Researcher: The target is the Holliday junction branch migration complex subunit RuvA, from the Parcubacteria group.

Target sequence: MIAYLKGSVSNVTGETATVIVNGTIGFQVWLAEDDLLTIKKGAEVEIFCYHHQSERSQELYGFLSLAKKYFFKLLIDRVAGIGPKSALKIIGKSKLETLLEAIRAGDVGRLIAGGLGKKTAEKIIIGLQDKIGDAGGERNIKFISPIYQEALEALQNLGYKRIEAGTALERIDLTEKTLEAVIKEALRML

Starting minibinder: QNFFDDLDEDLDDDEFERRAAQYSDPEDQRFIRNLWKAMKRVKRALKQGKPGSAASLELLRRLANL

Predicted structure:
């Protein structure tokens, strides 16, 4: 099961990128539309992966952030009728923080305005509203919390690689902490 | 007095390491070393005019006062 790739982009389509690992092995990776717009042929990338197997297909879904990956998993696991390709399209339509804010508020209209169908938007609110408001709950929801995302971005702006910052933040209890306290704890580990 | 209040570009790595070694807690030493490294990177980025560098420097100064 492939969970992570680091390599160079050899090709980009409207739905996938090909990532060459160590110059010898190419992986076709499905990415959200917004992530595809940010990567270019020849660029070095770090991609968090979800390896999907079904009776008819094997597909590798990629995310430039752990928060996107875990939100993707949350959609598939908790929202009836949402599969991997639908979840990827949802994530690609808006910034993750915009989606999370709408879900926390129970705001179906904001999800519809972002390009979701009414039924899909309603299912997402029902399935996820209570789950993403609990930053101290299940491990999967930790990575989609606002303070996790803010801390990850801040550590990257301080010059840490995304995977280094993410690994440190996974070990920190984020409950009821300020951004500064979280970053100080991360720097004590890195 | 905060260690980073006296931190200037004249402080070389050897002098920094001597000051950092005076802290007894290994996690405090790691924190101070990481702040030092981040400060140098952000100051370099600020001189190059990179966006967000001033906010990152302010964050580092706030962390140094915790």
């Amino acid at each position: 099961m492939i969970a992570y790739l680091k390599g160079s982009v050899s090709n980009v389509t409207g739905e996938t990128a090909t990532v060459i690992v160590n110059g010898t092995i190419g992986f076709q990776v499905w990415l959200a539309e917004d992530d595809l717009l940010t990567i270019k042929k020849g660029a070095e990338v770090e991609i968090f992966c979800y390896h999907h197997q079904s009776e008819r297909s094997q597909e590798l879904y990629g995310f430039l952030s752990l928060a996107k990956k875990y939100f993707f998993k949350l959609l598939i696991d908790r929202v009836a009728g949402i599969g991997p390709k639908s979840a990827l399209k949802i994530i690609g339509k808006s910034k993750l923080e915009t989606l999370l804010e709408a879900i926390r508020a129970g705001d179906v209209g904001r999800l519809i305005a972002g390009g979701l169908g009414k039924k899909t938007a309603e299912k997402i609110i029902i399935g996820l509203q209570d789950k993403i408001g609990d930053a101290g709950g299940e491990r999967n929801i930790k990575f989609i919390s606002p303070i996790y995302q803010e801390a990850l971005e801040a550590l990257q702006n301080l010059g840490y690689k995304r995977i280094e910052a993410g690994t440190a933040l996974e070990r920190i209890d984020l409950t009821e902490k300020t951004l500064e306290a979280v970053i100080k704890e991360a720097l004590r580990m890195l | 007095q905060n260690f980073f209040d006296d931190l200037d570009e004249d402080l070389d790595d050897d002098e920094f390491e001597r000051r950092a070694a005076q802290y007894s807690d290994p996690e405090d030493q790691r924190f101070i070393r990481n702040l030092w490294k981040a400060m140098k990177r952000v100051k370099r980025a600020l001189k190059q005019g990179k966006p967000g560098s001033a906010a990152s420097l302010e964050l580092l100064r706030r962390l140094a006062n915790l």

All structures and changes in binding here are computed, not measured.

Characterise the binding outcome of aspartate in place of the binder's Glu27, with leucine in place of Arg62.

Modeller: Predicted binding is impaired, so the starting design remains the incumbent, the best so far. Its Glu27 forms a salt bridge with target Arg188, and its Arg62 another with target Glu180. Leucine cannot pair with a charge and aspartate has less reach, but the mutant has no reliable pose to show which matters.

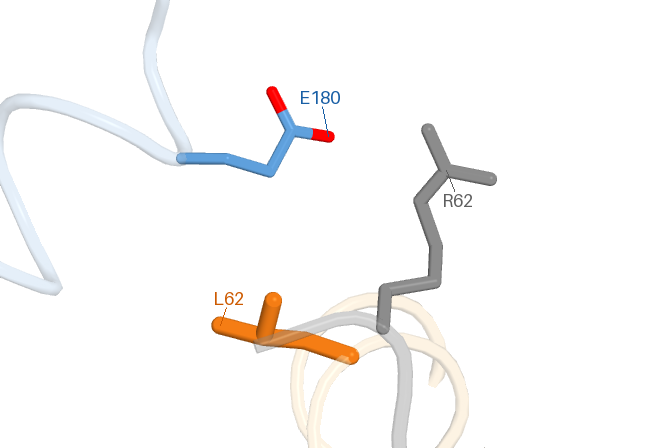
Leucine (orange) in place of binder Arg62 (gray) near target Glu180 (blue), with the mutant laid onto the earlier pose. Here and below, any dashes link polar atoms that lie close in one sampled model; some don't hold up in repeat predictions, and the text doesn't count them.

Researcher: Is glycine in place of Glu27, with asparagine in place of Ser56, favourable for binding?

Modeller: Yes, it is predicted to be favourable, and both replacements carry forward. Gly27 gives up the salt bridge and only grazes target Arg188. Asn56, like the serine, just brushes target Asn157 and Leu158. Elsewhere, binder Asn34 settles against target Tyr160, while binder Val42 loses its packing against Leu158. These contacts don't readily explain the gain.

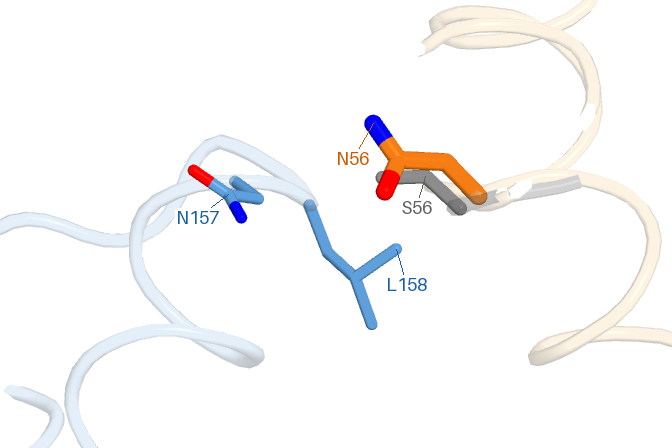
Asparagine in place of binder Ser56, with target Asn157 and Leu158.

Researcher: Describe the change in predicted affinity with arginine in place of Gln29 and histidine in place of Ala38.

Modeller: Predicted affinity rises, and this mutant becomes the incumbent. Both positions lie in the binder's third helix. Ala38 hardly reaches target Leu158, whereas His38 rests against target Leu158 and Tyr160 and hydrogen-bonds to the tyrosine, though binder Asn34 stops packing there. Position 29 has no lasting target contact either way. The histidine's larger, polar ring is the likelier cause, but neither replacement is tested alone.

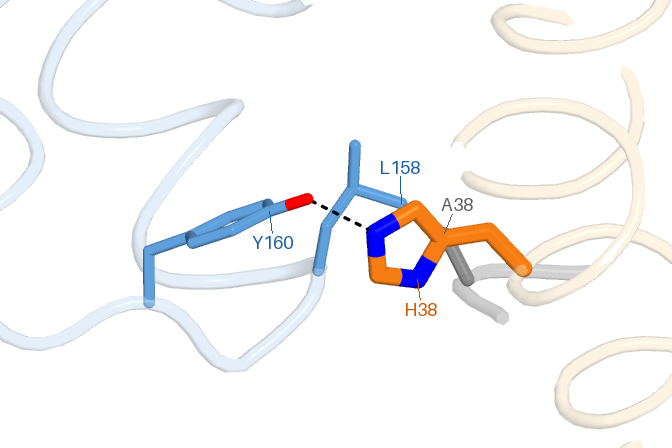
Histidine in place of binder Ala38, with target Leu158 and Tyr160.

Researcher: Weaker or stronger: the binder with methionine in place of Asn34 and isoleucine in place of His38?

Modeller: Far weaker, by prediction, so the incumbent stays. Its Asn34 and His38 both hydrogen-bond to target Tyr160, and Asn34 also bonds to the backbone of target Leu187. The mutant cannot be placed with confidence, but two nonpolar side chains would presumably forfeit that network.

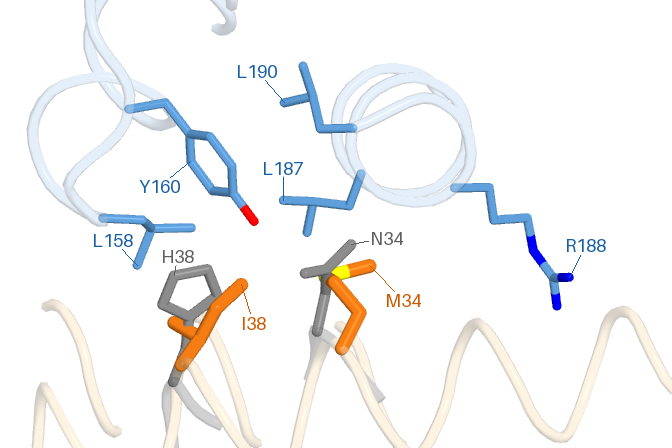
Methionine and isoleucine in place of binder Asn34 and His38, with target Leu158, Tyr160, Leu187, Arg188 and Leu190.

Researcher: True or false: isoleucine in place of Gly27, with asparagine in place of Leu60, would favour binding relative to the incumbent.

Modeller: False; the pair is predicted to disfavour binding heavily and is dropped. In the incumbent, Gly27 skims target Arg188, and Leu60, in the fourth helix, lies against target Leu158. No dependable pose emerges for the mutant. A polar amide may spoil the contact between leucines, or isoleucine may fit poorly at 27.

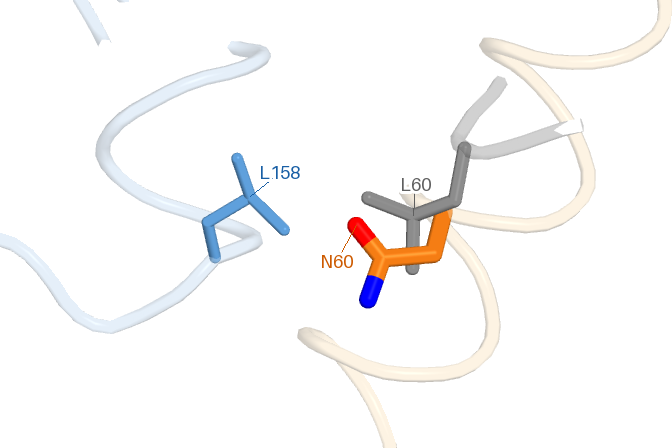
Asparagine in place of binder Leu60, with target Leu158.

Researcher: Characterise the binding outcome of valine in place of Leu63.

Modeller: Predicted binding improves, and valine is kept. From the binder's fourth helix, Leu63 contacts target Glu180 and Ile183; Val63 holds both and adds target Lys184. Binder Arg62 gains packing against Glu180, and binder Leu66 against target Ala181, while binder Leu59 leaves Ile183. Binder Asn34 trades its hydrogen bond to target Tyr160 for one to the backbone of target Leu190. The shorter hydrophobic side chain may let this end of the helix sit more snugly.

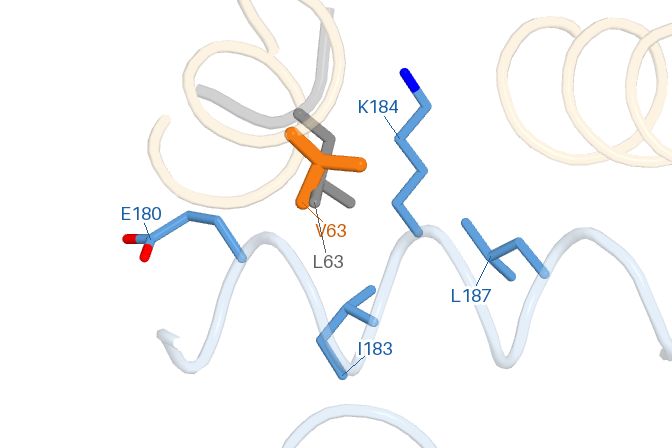
Valine in place of binder Leu63, with target Glu180, Ile183, Lys184 and Leu187.

Researcher: Is isoleucine in place of Arg30 a favourable change?

Modeller: No, the prediction is unfavourable, and arginine stays. Arg30, in the binder's third helix, lies along target Arg188, Met189 and Leu190 and hydrogen-bonds to the Leu190 backbone. The shorter, nonpolar isoleucine reaches only Arg188. A new backbone hydrogen bond from binder Leu66 to target Lys184 apparently doesn't compensate.

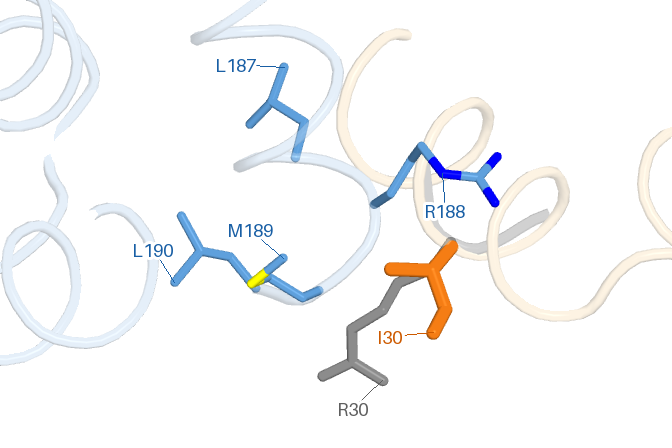
Isoleucine in place of binder Arg30, with target Leu187, Arg188, Met189 and Leu190.

Researcher: What happens to predicted affinity with alanine in place of Asp6?

Modeller: Predicted affinity holds about steady, and the incumbent stands. Position 6, in the binder's first helix, makes no persistent target contact with either side chain. Binder Asn34 merely switches hydrogen bonds, from the backbone of target Leu190 back to target Tyr160.

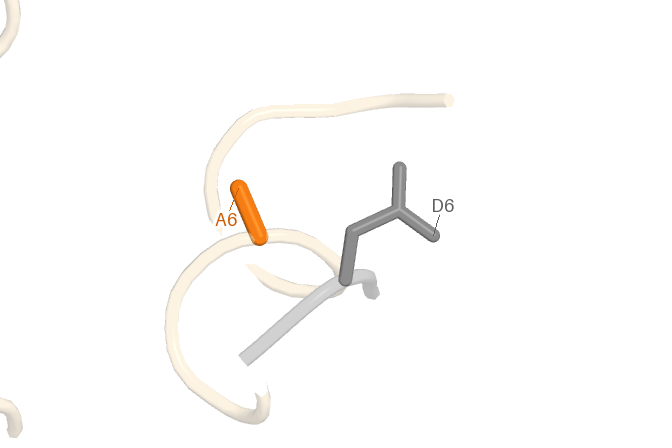
Alanine in place of binder Asp6, with the old binder laid onto the new pose and no target residue near enough to draw.

Researcher: Weaker or stronger: glutamate in place of Asp28, with isoleucine in place of Leu59?

Modeller: Modelled binding is weaker, so neither is kept. Either acid at binder position 28 forms a salt bridge with target Arg188. Position 59 has only glancing contacts, with target Ala154 and Leu179 before, and Leu179 and Ile183 after. Such small differences leave the loss unexplained.

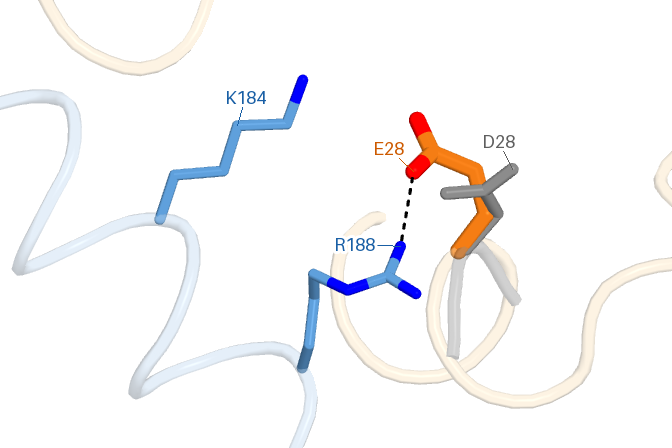
Glutamate in place of binder Asp28, with target Lys184 and Arg188.

Researcher: True or false: aspartate in place of Val63 would favour binding.

Modeller: False; it is expected to disfavour binding greatly, and valine stays. Val63 nestles against target Glu180, Ile183 and Lys184, whereas the mutant has no trustworthy pose. A carboxylate there would probably have to shed water beside hydrophobic Ile183 and face repulsion from Glu180.

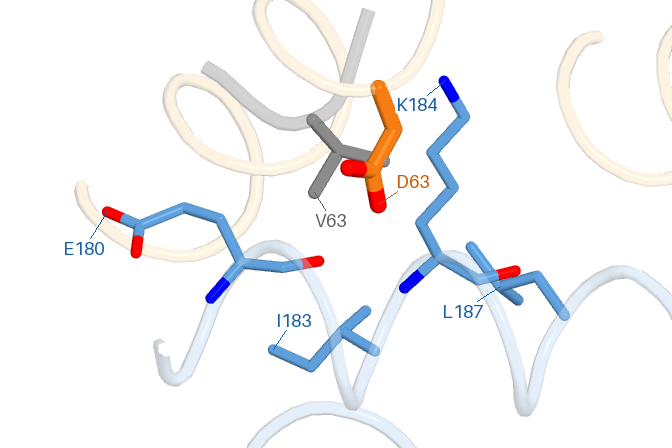
Aspartate in place of binder Val63, with target Glu180, Ile183, Lys184 and Leu187.

Researcher: Characterise the outcome of tyrosine in place of Phe31, with glutamate in place of Val63.

Modeller: Predicted binding is severely impaired, and both are discarded. Binder Phe31 sits against target Lys184, Leu187 and Arg188, next to the patch Val63 covers. The mutant's placement is uncertain. Given the aspartate result, another acid at 63 could be enough to explain the fall, so the effect of tyrosine's added hydroxyl remains unknown.

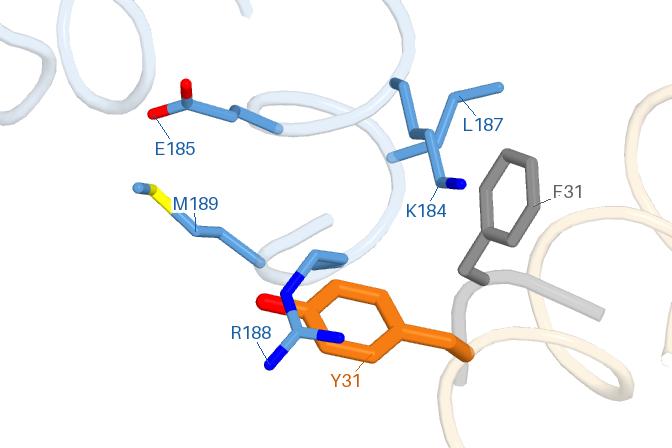
Tyrosine in place of binder Phe31, with the mutant laid onto the earlier pose beside target Lys184, Glu185, Leu187, Arg188 and Met189.

Researcher: Is glutamate in place of Asp28, with tyrosine in place of Arg30, favourable?

Modeller: No, the pair is computed to be unfavourable, and neither is kept. Binder Glu28 retains the salt bridge to target Arg188. Tyr30 keeps the contacts with target Arg188 and Leu190, including the backbone hydrogen bond, but misses Met189. Binder Asn34 regains its hydrogen bond to target Tyr160 while losing its packing on target Leu187 and its bond to Leu190. Either replacement could be responsible.

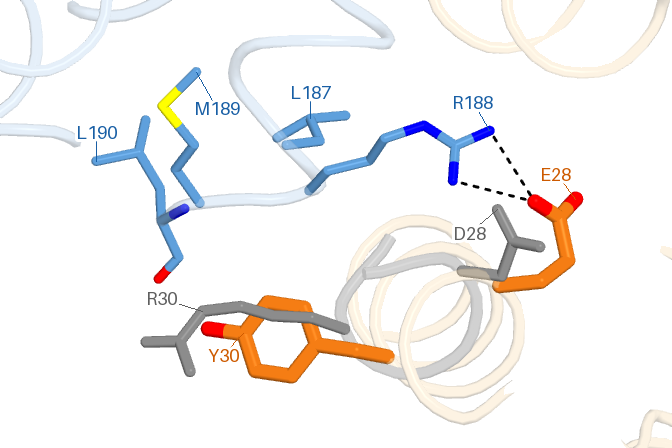
Glutamate and tyrosine in place of binder Asp28 and Arg30, with target Leu187, Arg188, Met189 and Leu190.

Researcher: Describe the change in predicted affinity with asparagine in place of Val42.

Modeller: Predicted affinity rises, making this mutant the incumbent. Val42, in the binder's third helix, has no stable target contact at this stage, and Asn42 only brushes target Leu158. Binder Asn34 regains its hydrogen bond to target Tyr160. The benefit may be indirect, though that bond also returns in the neutral Ala6 mutant, so the explanation is incomplete.

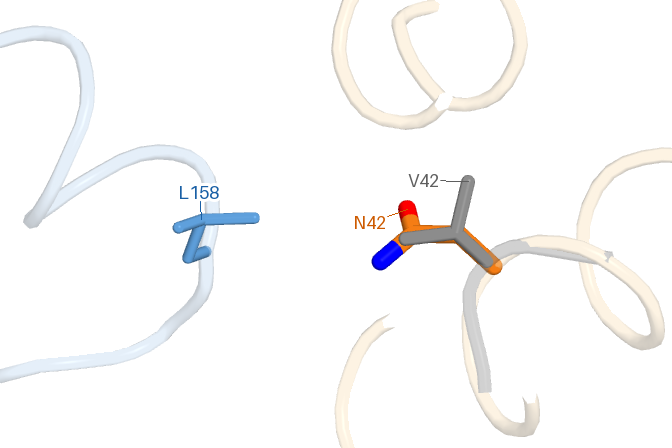
Asparagine in place of binder Val42, with target Leu158.

Researcher: Weaker or stronger: this incumbent with isoleucine in place of Arg30?

Modeller: Neither, by prediction, so arginine stays. Isoleucine again keeps target Arg188 and loses Met189 and Leu190. Here, though, binder Arg30 has no hydrogen bond to the Leu190 backbone to surrender, which may be why the replacement costs less than before.

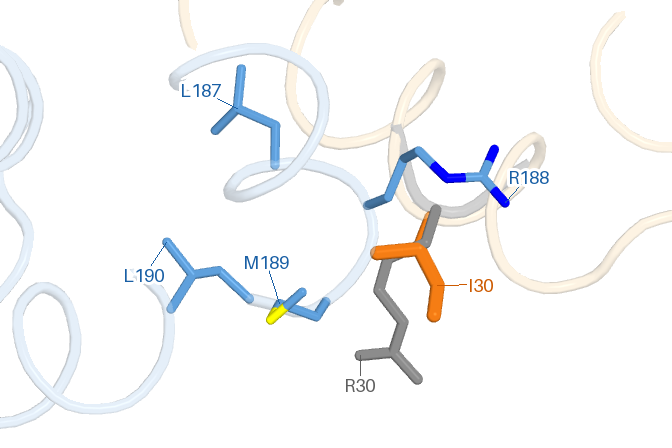
Isoleucine in place of binder Arg30, with target Leu187, Arg188, Met189 and Leu190.

Researcher: True or false: valine in place of Leu66 would favour binding.

Modeller: False; predicted binding is essentially unaffected, and leucine stays. At the binder's tail, both side chains contact target Glu180, Ala181 and Lys184. Valine adds a backbone hydrogen bond to Lys184 without evident benefit.

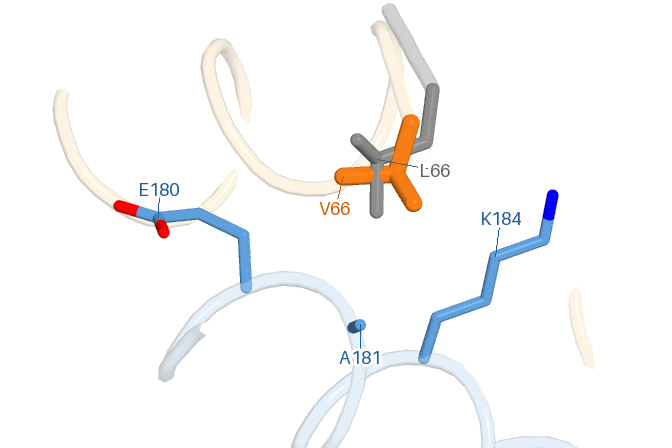
Valine in place of binder Leu66, with target Glu180, Ala181 and Lys184.

Researcher: Which design is best overall?

Modeller: The one carrying Gly27, Arg29, His38, Asn42, Asn56 and Val63, predicted to bind far better than the start, with a confidently modelled interface. Its sequence: QNFFDDLDEDLDDDEFERRAAQYSDPGDRRFIRNLWKHMKRNKRALKQGKPGSAANLELLRRVANL

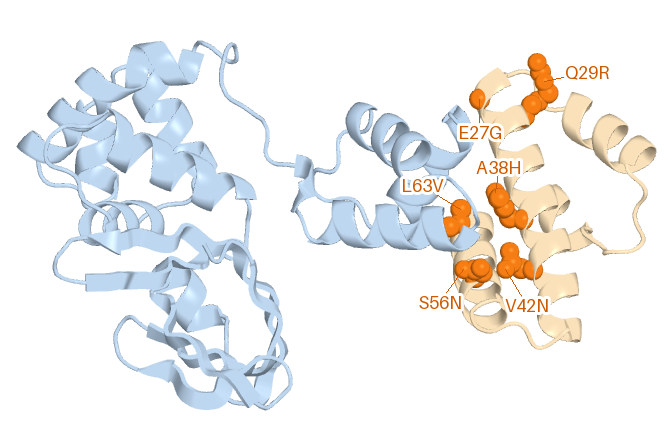
The final complex, with the target pale blue, the binder pale orange and side chains that differ from the start as orange spheres.

Researcher: What does this target want from a binder?

Modeller: The predictions favour a hydrophobic centre on the binder's third and fourth helices: Phe31 against target Lys184, Leu187 and Arg188, Leu60 against target Leu158, and a compact valine at 63 against target Ile183. They favour hydrogen-bonding side chains alongside, with binder Asn34 and His38 engaging target Tyr160, binder Asn56 reaching the backbone of target Asn157, and asparagine over valine at 42. Complementary charges complete the modelled interface: binder Asp25 and Asp28 pair with target Arg188, and binder Arg62 with target Glu180, while the long binder Arg30 covers the target's last residues.

The predictions disfavour an acid at binder position 63 most clearly. Nonpolar replacements at 34 and 38, a polar residue at 60, glutamate at 28 and loss of the charge at 62 also look risky, though each appears only alongside another replacement.